# Reshaping a minibinder against a GRF-type domain-containing protein

The target is a GRF-type domain-containing protein from Artemisia annua.

Target sequence: MANLCWCGQLATCRTSWTMNNPGRRFLGCPNYLDPTTNCNYFMWVDVELPNQWYQRRMYQLHVNLRDAQNELRNAQAELVQVQVSIGLCRFM

Starting binder, 75 residues: MSDNNKEELLGEARQQLSKLEEFVQELFKEFLDLMREFYKQPKDSKSPERLERIFKEEFNDLEEDAKEFREELKS

Co-folded model of the target and the binder:
Amino acid sequence: MANLCWCGQLATCRTSWTMNNPGRRFLGCPNYLDPTTNCNYFMWVDVELPNQWYQRRMYQLHVNLRDAQNELRNAQAELVQVQVSIGLCRFM
Amino acid sequence: MSDNNKEELLGEARQQLSKLEEFVQELFKEFLDLMREFYKQPKDSKSPERLERIFKEEFNDLEEDAKEFREELKS
Repeated sequence: MANLCWCGQLATCRTSWTMNNPGRRFLGCPNYLDPTTNCNYFMWVDVELPNQWYQRRMYQLHVNLRDAQNELRNAQAELVQVQVSIGLCRFM
Repeated sequence: MSDNNKEELLGEARQQLSKLEEFVQELFKEFLDLMREFYKQPKDSKSPERLERIFKEEFNDLEEDAKEFREELKS
């Protein structure tokens, strides 16, 4: 089982969340974020999802869940910021 | 900011959290439906179990964060 990129580095196993391959793992170049060193190695590990209906629903679930997580995170940050400001005013 | 403004902000945040919790509950129902259909597929290596684990972890993390936020919103 070869886990090396074309560039000789260990390939990384990452999960795709694109509309056509949601939740599907692949091996890719560890330098994929740097186009000057990225060797463009790419190999699917998981088989394709059963059909486009599952692909679309799985993708939409991922997107909606990510958006919910972000909304919650933002609301928490805003409340903490306001509470800190109120607390500082009371202690001064 | 006055104590009255603090209570108004907490009330608005509680409403926002309640709407988010309802939305997440609908997503969880959709997740269960998808997994039920996915497990009906002919056997292949790892695909349904791994995806189920990934989503369960994400739902659990979100539920824990929402619970913590709910506790922060109690005066």

Every structure and binding effect described here was predicted by computer, not measured.

## The target's long helix and neighboring sheet

The first variant combined E37I, R50D and F59S. Binder Glu37 had hydrogen-bonded to target Tyr54, Arg50 had formed a salt bridge with target Asp46, and Phe59 had rested on target Leu65. This variant was predicted to bind worse. The binder docked differently, with Ile37 and Asp50 making no lasting contact and Ser59 meeting target Arg57 and Leu61. Repulsion between Asp50 and target Asp46 may have contributed.

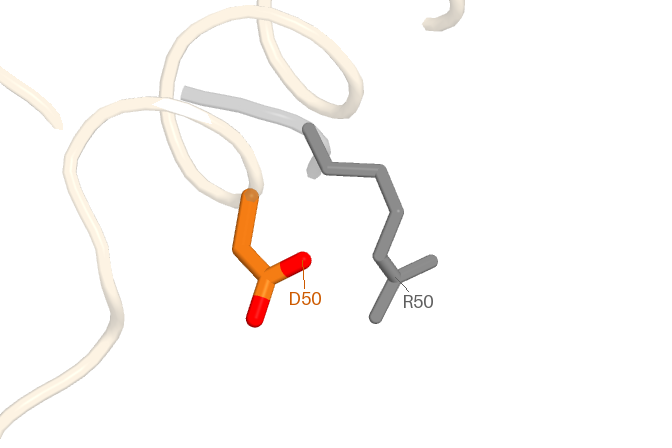
R50D, with no target residue near enough to draw; close-ups show old side chains in gray, new ones in orange and target residues in blue. Each close-up shows one of several predicted models, with close polar atoms joined by dashes; only those that persist from model to model count as bonds in the text.

F69L shrank a side chain that covered target Leu72, Ala75, Gln76 and Leu79. Introducing it left predicted affinity about unchanged. Leu69 kept Gln76 and Leu79, which binder Glu72 now also reached, so the ring seemed dispensable.

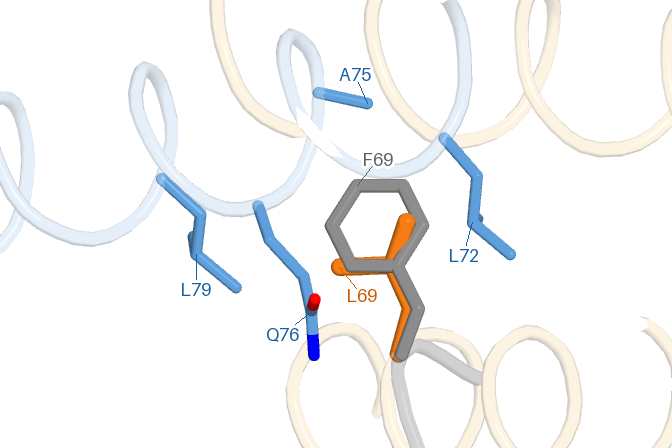
F69L beside target Leu72, Ala75, Gln76 and Leu79.

F23T and R50W replaced a ring lying on target Asn64 and Ala68 and an arginine touching target Gly23, Arg25 and Asp46. Once they were made, the modelled interaction was roughly preserved. Thr23 lost contact, while Trp50 spread over target Gly23 through Arg25 and hydrogen-bonded to Asp46. A gain may have offset a loss.

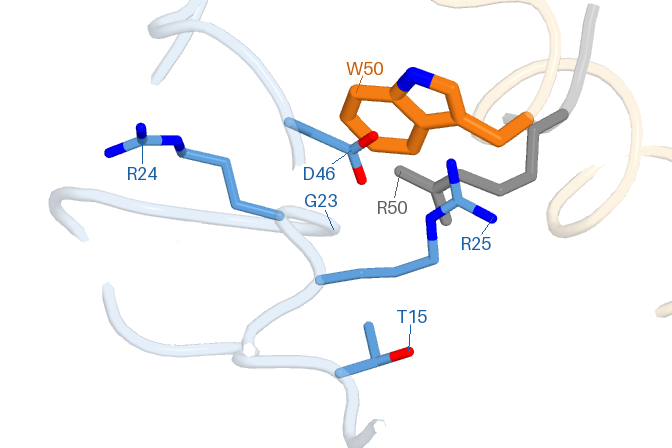
R50W beside target Gly23, Arg24, Arg25 and Asp46.

L73P altered a second-helix residue that leaned on target Leu79. The variant was expected to bind less well. Pro73 made no stable contact and the binder sat differently, perhaps because proline both removed the leucine's reach and disturbed the helix end.

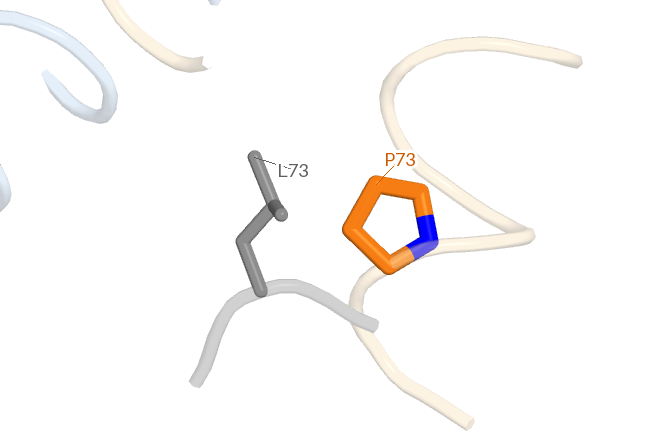
L73P, with the old binder overlaid on the new pose and no target residue in range.

K6R, L34A and E58N came together. Binder Lys6 had touched target Ile86, Leu34 had nestled among target Trp53, Tyr54, Arg57 and Met58, and Glu58 had met target Leu65. These swaps sharply decreased predicted affinity, and no reliable binding arrangement emerged. Alanine leaving that hydrophobic patch unfilled is a plausible cause, though it was not tested alone.

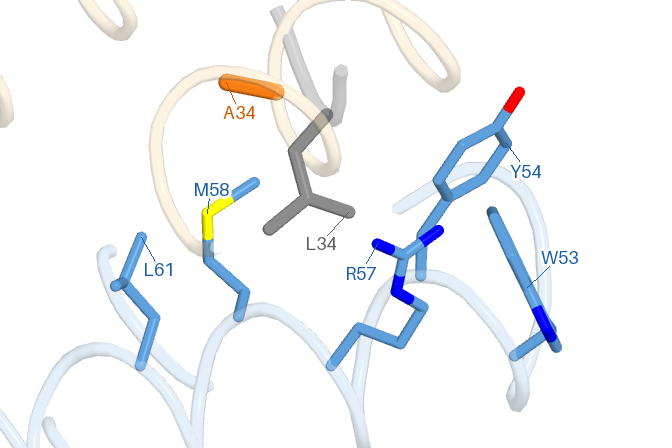
L34A overlaid on the earlier pose, near target Trp53, Tyr54, Arg57 and Met58.

Next were L27Q, R50A and F69Y. Binder Leu27 had lain against target Leu61, Asn64 and Leu65, Arg50 against the target's sheet, and Phe69 against its helix from Leu72 to Leu79. The computed interaction was undermined. Gln27 hydrogen-bonded to Asn64 and Tyr69 kept the old ring's partners, but Ala50 only grazed target Arg25. The binder shifted and lost hydrogen bonds to target Tyr54. A polar group among leucines, or the shortened residue 50, may have been responsible.

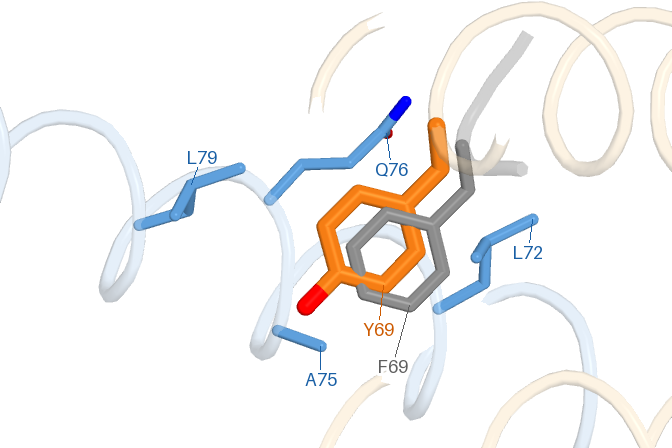
F69Y beside target Leu72, Ala75, Gln76 and Leu79.

M1F, D3K and L34I changed a methionine touching target Ile86, an aspartate with no steady partner, and the leucine beside target Tyr54. Predicted binding was worse. In a different docking arrangement, Phe1 and Ile34 lacked contacts and Lys3 lay near target Arg90, where like charges may have repelled.

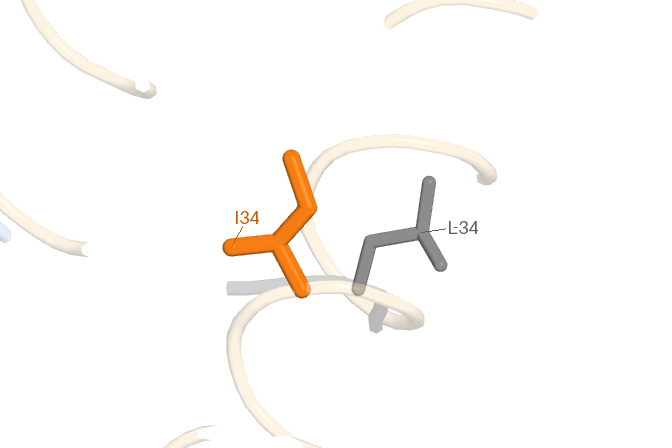
L34I, with the old binder overlaid on the new pose and no target residue in range.

## The hydrophobic middle

F31W enlarged a ring touching target Leu61, while F55V removed one seated among target Trp17, Met58, Leu61, His62 and Leu65. Introducing the pair greatly decreased computed affinity, leaving no trustworthy model of the complex. Valine was probably too small for that pocket, although tryptophan could also have crowded it.

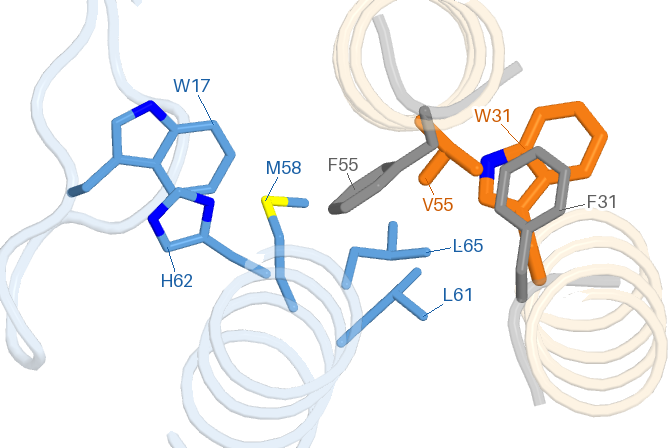
F55V and F31W with target Trp17, Met58, Leu61, His62 and Leu65.

L9I, F59Y and L62K involved binder residues resting, respectively, on target Val82, on Leu65, and on Ala68 and Gln69. Once they were made, the predicted interaction was severely undermined. The binder shifted, Ile9 and Tyr59 only brushed the target, and Lys62 lost contact. Adding a hydroxyl and a charge to this largely nonpolar face probably suited it poorly.

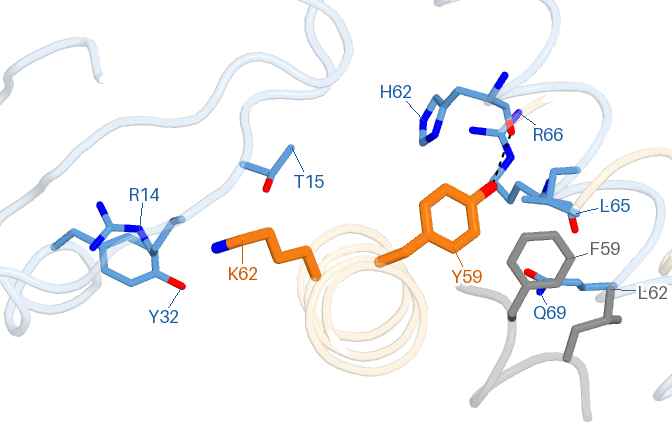
L62K and F59Y near target His62, Leu65, Arg66 and Gln69.

## The rim around target Asp46 and His62

S47L and R50H replaced a serine with no steady contact and the arginine that paired with target Asp46 but sat near positively charged Arg25. This variant was predicted to bind better and became the current lead. Leu47 settled against target Asp46, Val47 and Leu49, and binder Ser45 also reached Val47. His50 lost the salt bridge but still touched Arg25 and hydrogen-bonded to the target's Gly23 backbone. Added nonpolar contact and reduced repulsion could both have helped.

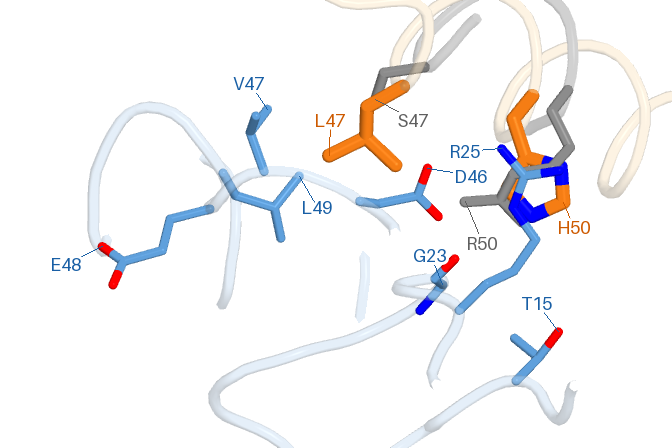
R50H and S47L beside target Gly23, Arg25, Asp46, Val47 and Leu49.

E58R reversed the charge of a residue that now only skimmed target Leu65. Introducing it increased predicted affinity, and it joined the current lead. Arg58 lay along target His62 and Leu65, hydrogen-bonding to both the side chain and backbone of His62. Its length and hydrogen-bond donors likely explained the gain, even though binder Met1 left target Ile86.

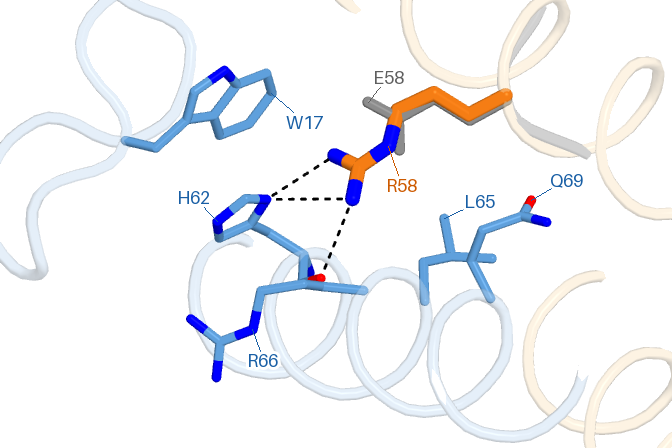
E58R beside target Trp17, His62, Leu65, Arg66 and Gln69.

## The far end of the target helix

F69L was tried on the current lead, where the ring still spanned target Leu72 to Leu79. The modelled interaction was essentially preserved. Leu69 kept only Gln76, and binder Gln16 lost a hydrogen bond to target Glu71. Possibly compensating, binder Ala66 reached target Leu72 and Asp3 formed a salt bridge with target Arg90.

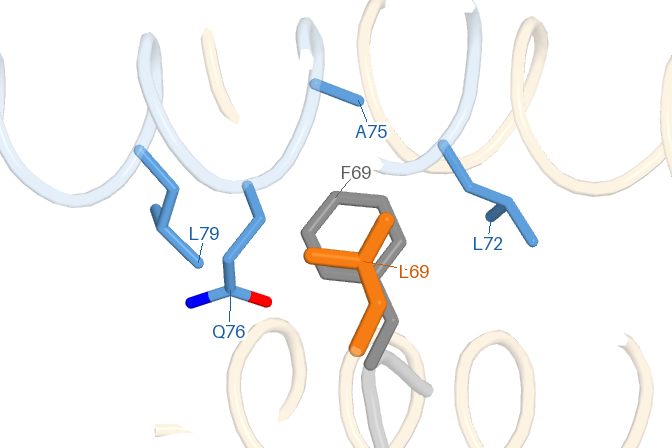
F69L near target Leu72, Ala75, Gln76 and Leu79.

M1N changed the binder's first residue, by now without a steady partner. The variant was expected to bind about the same. Asn1 also stayed free, consistent with a loose terminus contributing little.

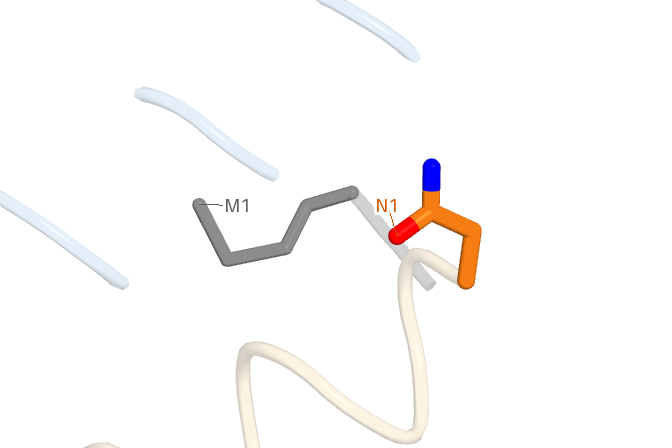
M1N, with no target residue near enough to draw.

L9I and F69L paired swaps facing target Val82 and the Leu72 to Leu79 stretch. They left computed affinity about unchanged, and the current lead stood. Ile9 held Val82, and Leu69 touched Leu72, Gln76 and Leu79. Both sites apparently tolerated another nonpolar shape, making L9I an unlikely sole cause of the earlier loss with F59Y and L62K.

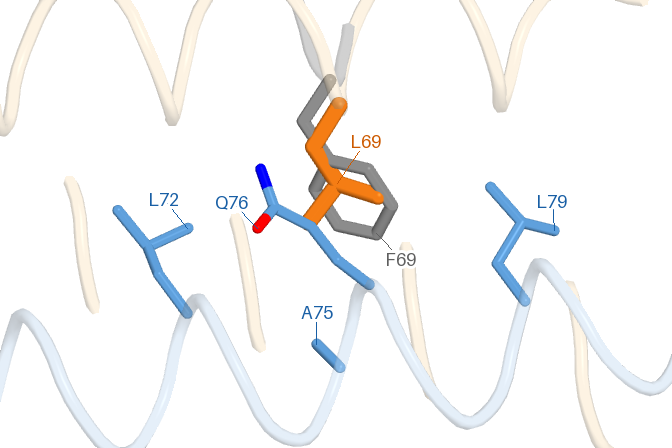
F69L with target Leu72, Ala75, Gln76 and Leu79.

## Around target Tyr54 and along the helix

L34I, E37K and F38Y came next. Binder Leu34 had touched target Tyr54, Arg57 and Met58, Glu37 had no lasting contact in the current lead, and Phe38 had lain on target Leu49, Pro50 and Tyr54. Once the swaps were made, the predicted interaction was strengthened, and all were carried forward.

Ile34 added target Trp53, and Tyr38 kept the old ring's partners. Lys37 leaned on Trp53 and made a backbone hydrogen bond with Tyr54, despite target Arg57's like charge nearby. Binder Gln41 also hydrogen-bonded to Tyr54. Fuller coverage of these aromatics may explain the gain. L34I had earlier appeared in a weaker variant, so its companions probably mattered.

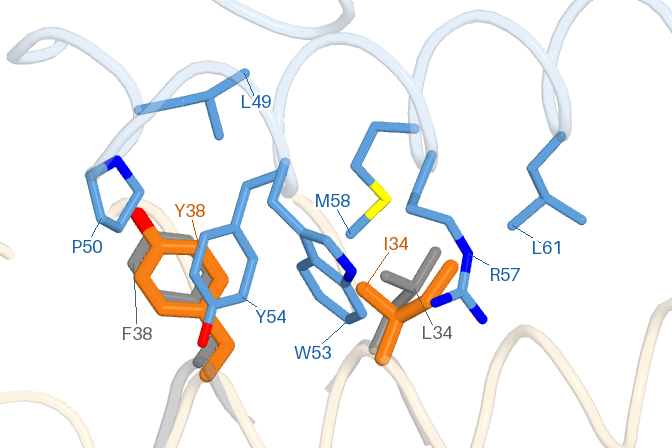
L34I and F38Y beside target Leu49, Pro50, Trp53, Tyr54, Arg57 and Met58.

K37E and A66V reverted the lysine on target Trp53 and enlarged an alanine grazing target Leu72. This variant was predicted to bind far worse. The binder docked differently, with Glu37 detached and Val66 against target Glu71 and Leu72. Since earlier leads carried Glu37, the reversion alone may not explain so large a drop; valine's bulk could have displaced the helix.

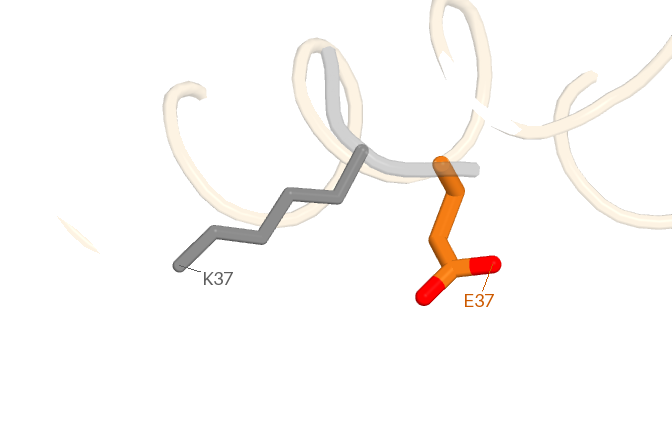
K37E, with the old binder overlaid on the new pose and no target residue in range.

L20T, F55L and F69L shrank residues lying, respectively, on target Ala68 and Leu72, in the pocket by target Trp17, and along target Leu72 to Leu79. Introducing them greatly decreased predicted affinity. Thr20 kept only Leu72, while Leu55 and Leu69 lost contact. Because F69L alone had been tolerated, suspicion fell on the other swaps, particularly the lost ring at 55.

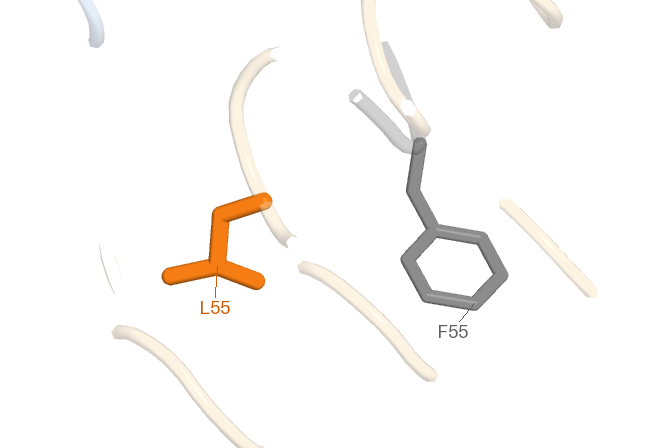
F55L, with the old binder overlaid on the new pose and no target residue in range.

## What this target wants

The best design carried L34I, E37K, F38Y, S47L, R50H and E58R. It was predicted to bind far better than the start, with a confidently modelled interface.

Final sequence: MSDNNKEELLGEARQQLSKLEEFVQELFKEFLDIMRKYYKQPKDSKLPEHLERIFKERFNDLEEDAKEFREELKS

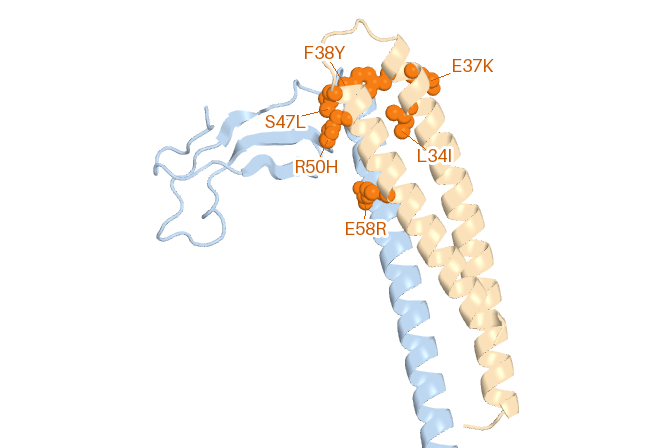
The final complex, with the target pale blue, the binder pale orange and changed side chains as orange spheres.

The predictions favor a hydrophobic stripe along the target's long helix, built from binder Leu20, Leu27, Phe31, Phe55, Phe59 and Leu62. Both variants that shrank Phe55 fared far worse, though each carried other swaps. Around target Trp53 and Tyr54, they favor a branched nonpolar residue at binder position 34, lysine at 37 and an aromatic ring at 38.

At the rim, they favor leucine at 47 against the target's loop, histidine at 50 beside target Arg25, and arginine at 58 to hydrogen-bond with target His62, the only gain traced to a single swap. Positions 1, 9 and 69 appear more forgiving.

The predictions argue against proline at 73 and, less certainly because the swaps came in groups, against polar or smaller residues in the stripe, alanine at 34, aspartate or alanine at 50, lysine at 3 and valine at 66.